Client: The site I'm studying has a leucine sitting among charged residues, on a bacterial transcriptional regulator of the Lrp/AsnC family.

The target sequence is: MPTSLDDIDRAILQALQIDGRITNAELARRVNLSPPAVHARMRRLTELGVINRYTALLDRELLGFEMLCLISIRMERHQREDIERLRLAVLDMPEVLECLHLTGEFDYQLKVAVRNRKELERFVVDHLSTIQGVAHIRTSLVYSEIKTTTNLPL

My starting minibinder is: DRVEVMRSFNELENRLARAARSGDLPAFEAAEREIERRLRELERRYPGDRIMRSFARMYRRLLALYRARVERAERAAQ

Backbone model:
């Protein structure tokens, strides 16, 4: 059960989702609080884990990561060791931007960014297919990202 | 070639898993020693290979999980 958030907390969080570099002074002006009061609220929201972390979003194509793929994996078995083997492998793969455990036909979906087709083949063949227990790999090339947002509708 | 080397660990892990399930501690420890020996050989053979380092880290963590499983099974059988 999430902690109780008031309307001021929600306004702060909404502003942060749009501009993580917004100043306490600007936030204070927007919500009619003093800058120390905003700072205290932001510290509390961070301590509660509601504010997870701050980061920058990068343009992958300008940085040479020209291929984005979704890779679906179905496992042969679902014992603890099979799950941990995949988890341990994936956590050590910098090509993997996301790994999601799913309901349905496939067990996991990876979001993978690589520079070119040769790197994609190397990743699938040398990294992924060599993990014991992987029964099926389906790779879908992402043509374009129509909408990619981290913003929650508060 | 390196794919074949990595896949050769499947049989070793299968032996380890069988020994763990049967509670055959000498067989478990023999398989554990062989896996570690092969990981050290693999690291010497491919000293700059990030994929092989990642593979070795994965297996060392996995060995720890199997060891914990064997130790729990031994306590439960007492």
């Amino acid at each position: 059960m999430p902690t109780s958030l008031d309307d001021i907390d929600r306004a702060i969080l909404q502003a942060l989702q749009i501009d993580g570099r917004i100043t306490n002074a600007e936030l204070a002006r927007r919500v009619n609080l003093s800058p120390p009061a905003v700072h205290a609220r932001m510290r509390r929201l961070t301590e509660l884990g509601v504010i997870n972390r701050y980061t920058a979003l990068l343009d992958r194509e300008l940085l040479g990561f020209e291929m984005l793929c979704l890779i679906s994996i179905r496992m042969e078995r679902h014992q603890r060791e099979d799950i941990e083997r995949l988890r341990l492998a994936v956590l050590d793969m910098p090509e993997v931007l996301e790994c999601l455990h799913l309901t349905g036909e496939f067990d996991y979906q990876l979001k993978v960014a690589v520079r070119n087709r040769k790197e994609l083949e190397r990743f699938v063949v040398d990294h992924l297919s060599t993990i014991q227990g992987v029964a099926h790999i389906r790779t879908s090339l992402v043509y374009s990202e129509i909408k990619t947002t981290t913003n929650l509708p508060l | 070639d390196r794919v074949e080397v990595m896949r050769s660990f499947n049989e070793l892990e299968n032996r380890l898993a069988r020994a763990a399930r049967s509670g055959d501690l000498p067989a478990f420890e023999a398989a554990e020693r062989e896996i570690e020996r092969r990981l050290r050989e693999l690291e010497r053979r491919y000293p700059g290979d990030r994929i092989m380092r990642s593979f070795a880290r994965m297996y060392r963590r996995l060995l720890a999980l199997y060891r914990a499983r064997v130790e729990r099974a031994e306590r439960a059988a007492q």

How do they meet?

Consultant: The binder's helix 3 crosses that leucine, the target's Leu88, and reaches from Glu81 to His127. Its helix 1 lies along the target's Asp126 to Gln132. All the structures and outcomes here come from computation, and none has been checked at the bench. Each design is compared with the template, meaning the best design so far.

Client: What about L62Y? The binder's Leu62, in helix 3, rests against the target's Arg85.

Consultant: That is a large predicted loss, and the model cannot place the binder with confidence. Leucine can lie along the hydrocarbon part of an arginine, whereas the longer, rigid tyrosine may not fit between the helices.

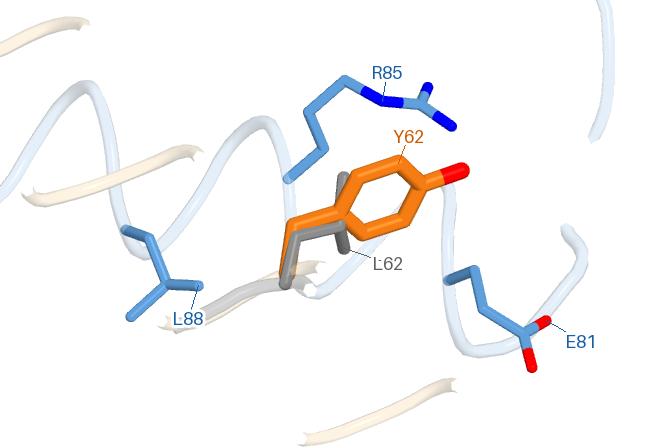
L62Y, laid onto the template's pose near Glu81, Arg85 and Leu88, with the old side chain in gray, the new one in orange and target residues in blue. Only one of the repeated predictions is pictured each time, with dashes for its possible hydrogen bonds; the text goes by what most predictions agree on, which may be fewer bonds.

Client: And F55H? Phe55, in the same helix, only grazes the target's Thr130.

Consultant: It is predicted to be harmless, though no improvement, so the template stays. His55 makes no lasting target contact. The binder's Ser54 gains a hydrogen bond to His127, while Leu62 loses touch with Arg85. Another flat ring seems an adequate substitute here.

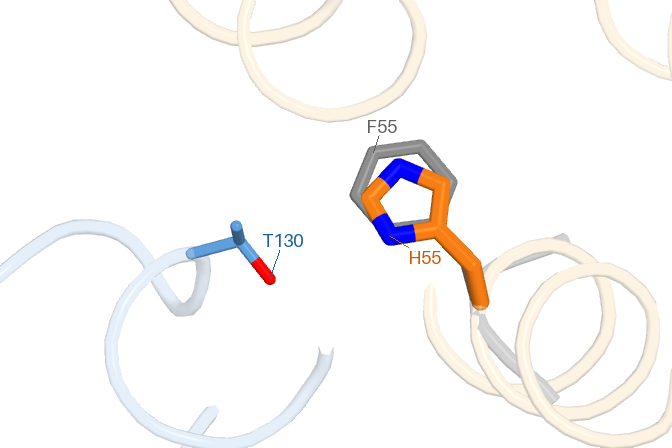
F55H, shown with the target's Thr130.

Client: How does L65E fare? Leu65 in helix 3 sits against the target's Leu88.

Consultant: Expect a much weaker binder, with no reliable docked arrangement. The mutation probably replaces a hydrophobic pairing with a charge that is costly to bury, close to the target's acidic Glu84.

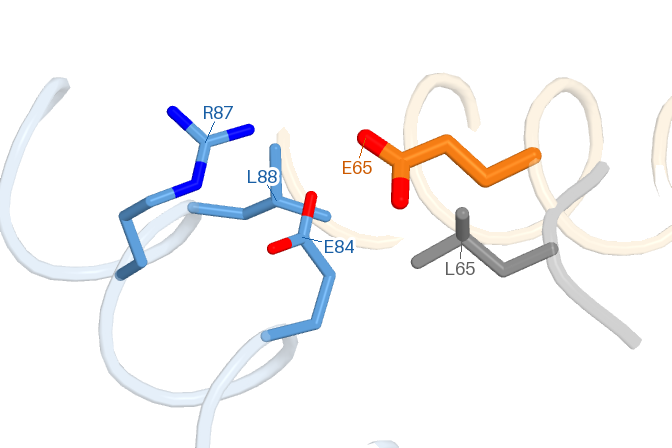
L65E, with the target's Glu84, Arg87 and Leu88.

Client: Ile51 in helix 3 nestles against the target's Arg122, Asp126 and His127. What does I51Q do?

Consultant: It is predicted to be very harmful, and the binder's position becomes uncertain. Although those neighbors are polar, isoleucine presumably covers their nonpolar surfaces, where a glutamine amide could shed water without finding partners.

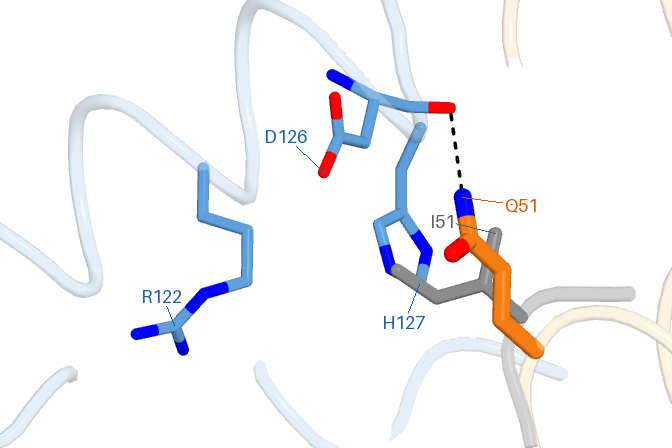
I51Q, beside the target's Arg122, Asp126 and His127.

Client: Would R50K matter? Arg50 in helix 3 forms a salt bridge with the target's Glu95 and lies near the like-charged Arg122.

Consultant: This design is a far poorer predicted binder, with no trustworthy pose. Lysine keeps the charge, so arginine's reach and broad hydrogen-bonding head may be what counts.

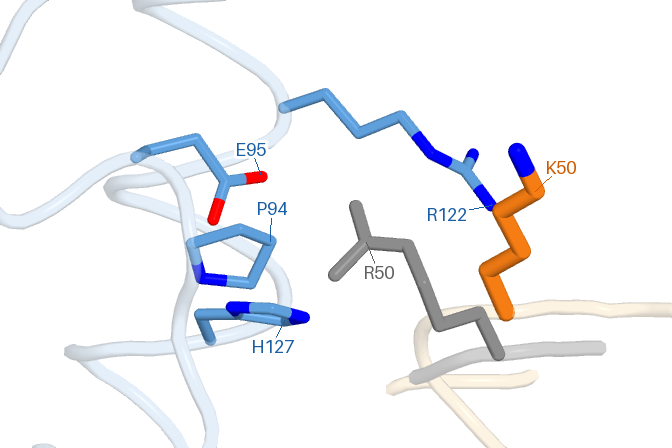
R50K, among the target's Pro94, Glu95, Arg122 and His127.

Client: In helix 1, Asn10 touches the target's Gln132. What happens with N10F?

Consultant: It is predicted to bind more tightly and becomes the template. Phe10 spreads across Thr130, Ile131 and Gln132. The ring probably covers nonpolar surface on this loop that asparagine leaves open. That apparently outweighs the binder's Val3 leaving Thr130 and its Arg7 losing a hydrogen bond to Ser129.

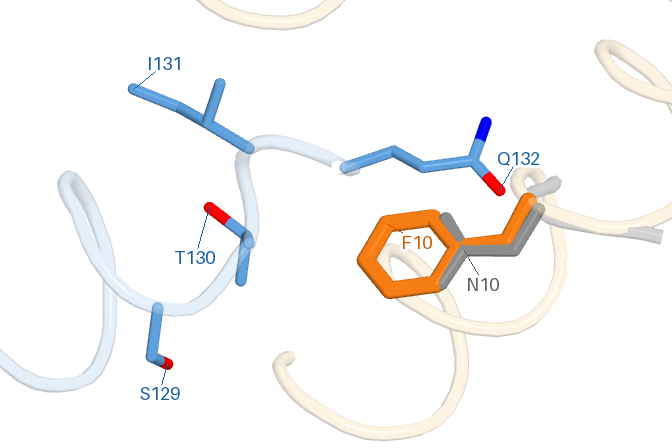
N10F, against the target's loop from Thr130 to Gln132 and the adjoining Ser129.

Client: And F10Q, replacing the ring that lies on Thr130, Ile131 and Gln132?

Consultant: The result is a large predicted loss. Gln10 touches only Gln132, much as asparagine does, and the binder's Arg7 loses a hydrogen bond to the backbone of Ser129. This supports the idea that the loop prefers a broad hydrophobic face to an amide. Phe10 stays.

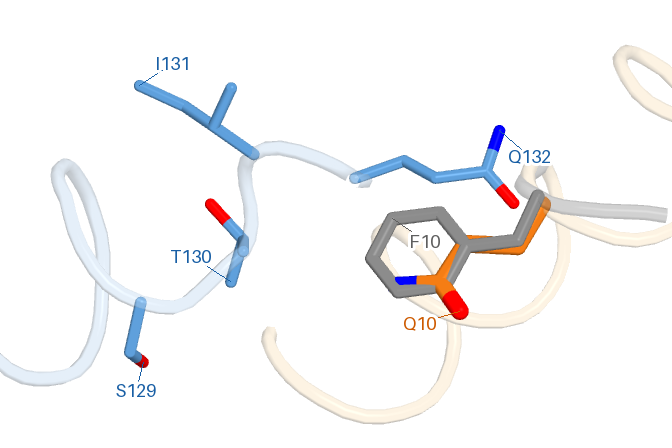
F10Q, with the target's Ser129, Thr130, Ile131 and Gln132.

Client: Arg69 in helix 3 leans on the target's Glu81 and forms a salt bridge with it, but is also near Arg80. How about R69W?

Consultant: It is expected to be a much stronger binder, so the template now carries N10F/R69W. Trp69 lies against Arg80, Glu81 and Glu84. Elsewhere, the binder's Ser54 settles against Asp92 and its Met58 against Arg85. The indole likely covers the hydrocarbon stems of the charged residues while removing the repulsion from Arg80, which seems worth more than the salt bridge.

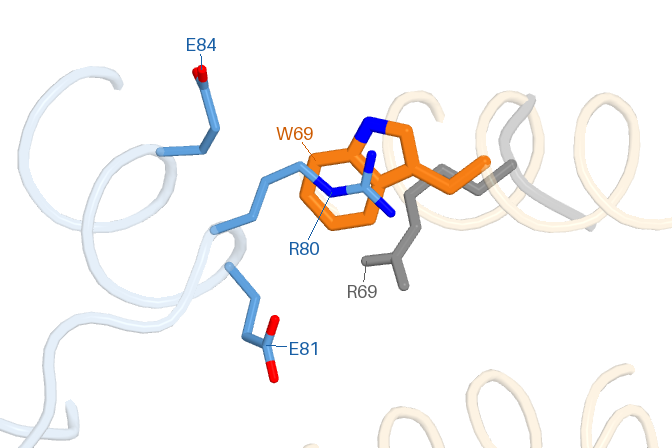
R69W, next to the target's Arg80, Glu81 and Glu84.

Client: What of E13D? Glu13 in helix 1 lies along the target's Arg85, forms a salt bridge with it and hydrogen-bonds to Gln132.

Consultant: The design is predicted to bind far more weakly. Asp13 keeps the salt bridge but loses both the packing and the bond to Gln132, which the binder's Asn14 picks up. Ser54 also eases away from Asp92. Glutamate's extra carbon probably lets it serve both partners.

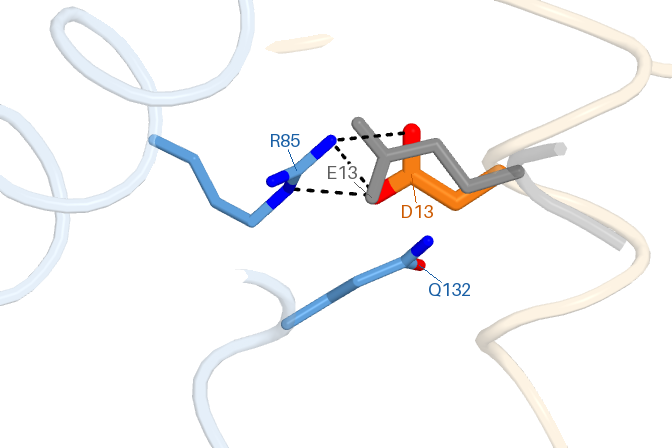
E13D, with the target's Arg85 and Gln132.

Client: Arg2, at the start of helix 1, pairs with the target's Asp126 but sits close to Arg122. What about R2L?

Consultant: That mutation is predicted to be very harmful. Leu2 finds no stable partner on the target, and a new salt bridge from the binder's Asp49 to Arg122 does not compensate. The pairing with Asp126 appears to be worth the nearby repulsion.

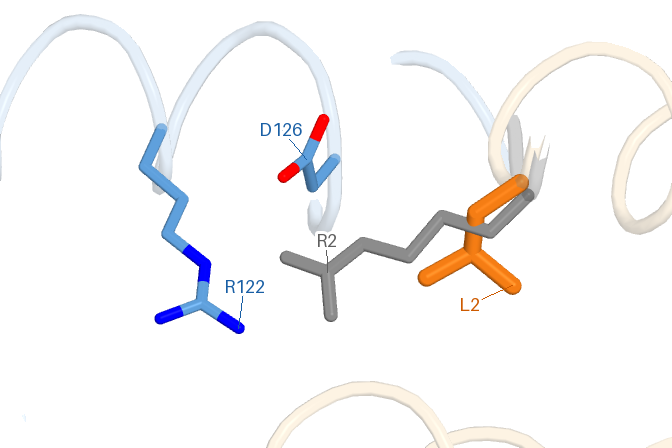
R2L, near the target's Arg122 and Asp126.

Client: Suppose the mutation is I51A, at the isoleucine touching Arg122, Asp126 and His127?

Consultant: Predicted binding is about unchanged, and the template keeps Ile51. Ala51 contacts only His127. The binder's Phe55 moves onto Thr130, while Val3 leaves Asp126, Arg7 leaves Thr130 and Ser54 loses its bond to the backbone of Asp92. Bulk seems dispensable here, so glutamine's trouble may be its polarity, although that comparison uses an earlier template.

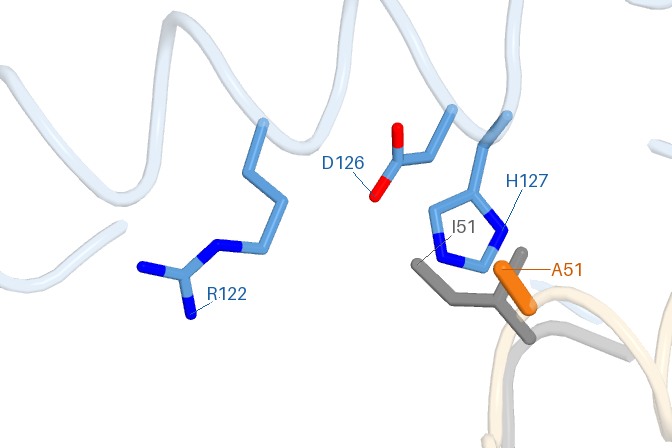
I51A, with the target's Arg122, Asp126 and His127.

Client: And E13Y, at the glutamate that links the target's Arg85 and Gln132?

Consultant: It is a much poorer predicted binder, and no convincing complex emerges. Tyrosine removes the charge and adds bulk. Taken with aspartate, this suggests that the position needs both the charge and the length of glutamate.

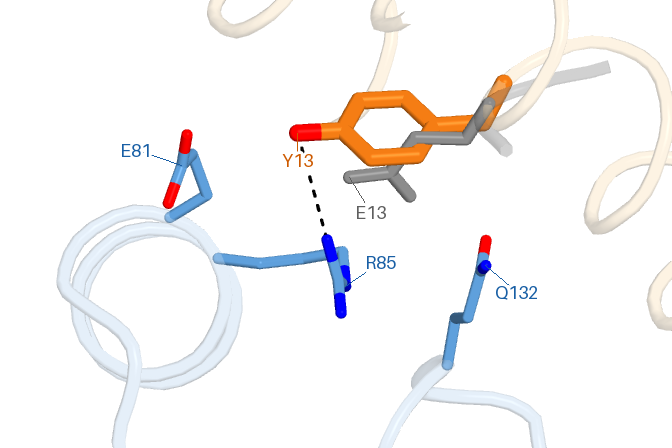
E13Y, near the target's Glu81, Arg85 and Gln132.

Client: What does F55L do, given that Phe55 only brushes Thr130?

Consultant: It brings a large predicted loss. Leu55 touches His127, and the contacts around it shift. The binder's Arg2 loses its salt bridge to Asp126, Arg7 leaves Thr130 and Ser54 loosens from Asp92. New contacts from Val3 to Thr130, Arg7 to Ser129 and Ser54 to His127 do not make up for it. Perhaps a flat ring helps position the binder's helices, a job histidine could also do.

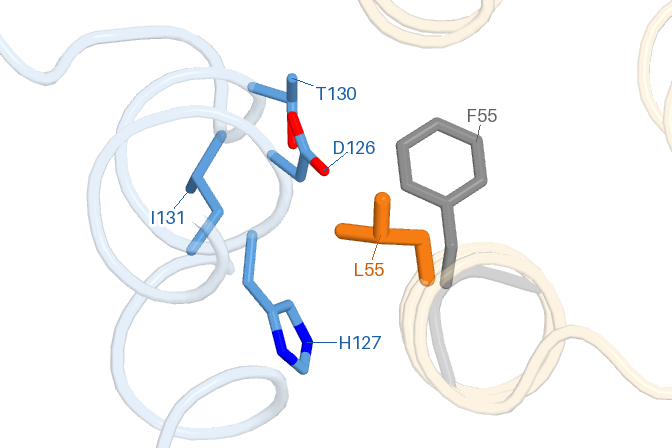
F55L, with the target's Asp126, His127, Thr130 and Ile131.

Client: Asn14 in helix 1 is only just in touch with the target's Gln132. How does N14R turn out?

Consultant: It is expected to be a far weaker binder. Arg14 still hardly meets Gln132, while the binder's Ser54 and Met58 lose their packing on Asp92 and Arg85. The local contacts do not explain so large an effect.

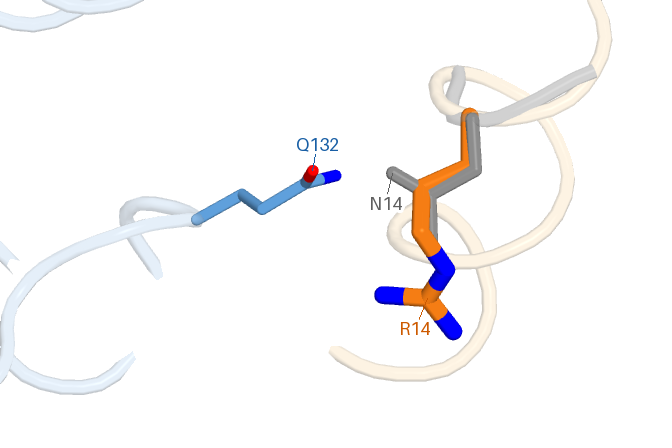
N14R, beside the target's Gln132.

Client: What about F55I, again at the ring that skims Thr130?

Consultant: This design is predicted to bind much more weakly. Ile55 touches His127, and the binder's Val3 and Ser54 gain contacts with Thr130 and His127, but Arg7 lets go of Thr130 and the backbone of Ser129. As with leucine, a branched side chain seems to disturb how helix 1 sits. Hydrophobicity alone does not appear to be enough.

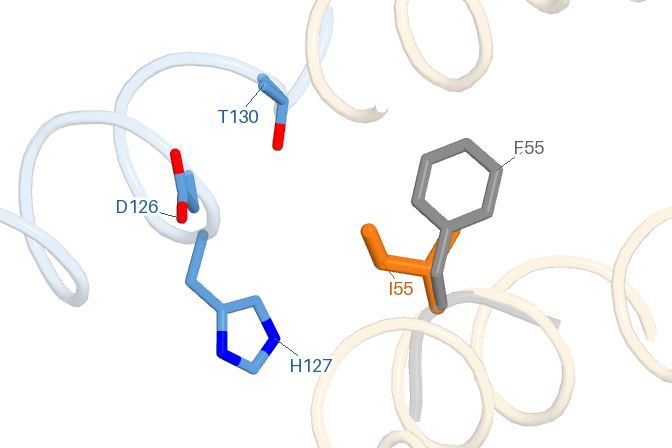
F55I, with the target's Asp126, His127 and Thr130.

Client: And I51T, where the isoleucine meets Arg122, Asp126 and His127?

Consultant: That is a plain predicted loss. Thr51 touches His127 and hydrogen-bonds to it, but no longer contacts the other two. The binder's Ser54 also loses its packing and backbone bond with Asp92. Since alanine is tolerated, the polar group is a likelier cause than the smaller size, which fits glutamine too.

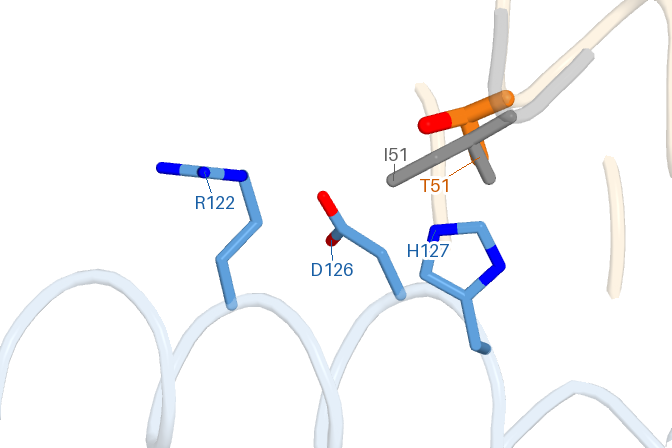
I51T, among the target's Arg122, Asp126 and His127.

Client: How about N14K, at the asparagine that lightly touches Gln132?

Consultant: It is predicted to be very harmful. Lys14 remains at the fringe of Gln132, and no other contacts change to account for the result. Lysine and arginine might both compete with the target's Arg85 for the binder's Glu13, but that is conjecture.

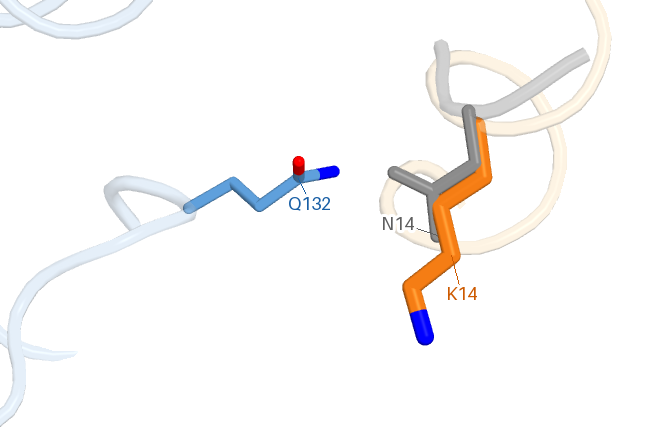
N14K, beside the target's Gln132.

Client: What happens with W69D? Trp69 covers the target's Arg80, Glu81 and Glu84.

Consultant: Expect a much weaker binder. Asp69 forms a salt bridge with Arg80 but sits near the like-charged Glu81, and the binder's Met58 loses contact with Arg85. On this mixed patch, either charge meets a repelling neighbor, whereas tryptophan can presumably cover the surface without that cost.

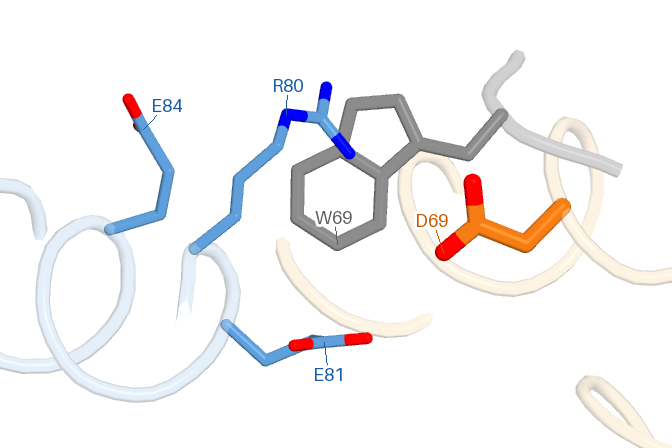
W69D, with the target's Arg80, Glu81 and Glu84.

Client: Which design comes out best overall?

Consultant: The one carrying N10F/R69W, a far better predicted binder than the start, with a confidently modelled interface.

Its sequence is: DRVEVMRSFFELENRLARAARSGDLPAFEAAEREIERRLRELERRYPGDRIMRSFARMYRRLLALYRAWVERAERAAQ

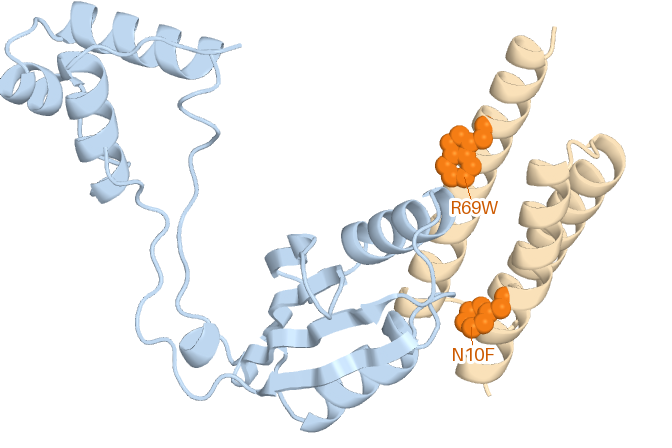
The whole final complex, with the target in pale blue, the binder in pale orange and the side chains changed by N10F/R69W as orange spheres.

Client: So what does this target want from a binder?

Consultant: The predictions favor broad aromatic side chains at two spots: Phe10 on the target's Thr130 to Gln132 loop, and Trp69 across Arg80, Glu81 and Glu84. Between them they favor keeping Leu62 and Leu65, which join Met58 along the target's helix around Leu88. Specific charged residues complete the interface, with Glu13 reaching Arg85 and Gln132, Arg2 pairing with Asp126, and Arg50 with Glu95. Position 51 appears to want a nonpolar side chain, which can be small, and position 55 a flat ring.

On the binder, the predictions argue against amides at 10, charges at 69, tyrosine at 13 or 62, and an acid at 65. They also disfavor polar groups at 51, branched aliphatic residues at 55, long basic ones at 14, and removing the charge at 2. Even swaps that keep the charge, such as E13D and R50K, are large predicted losses, so reach and shape seem to matter as well.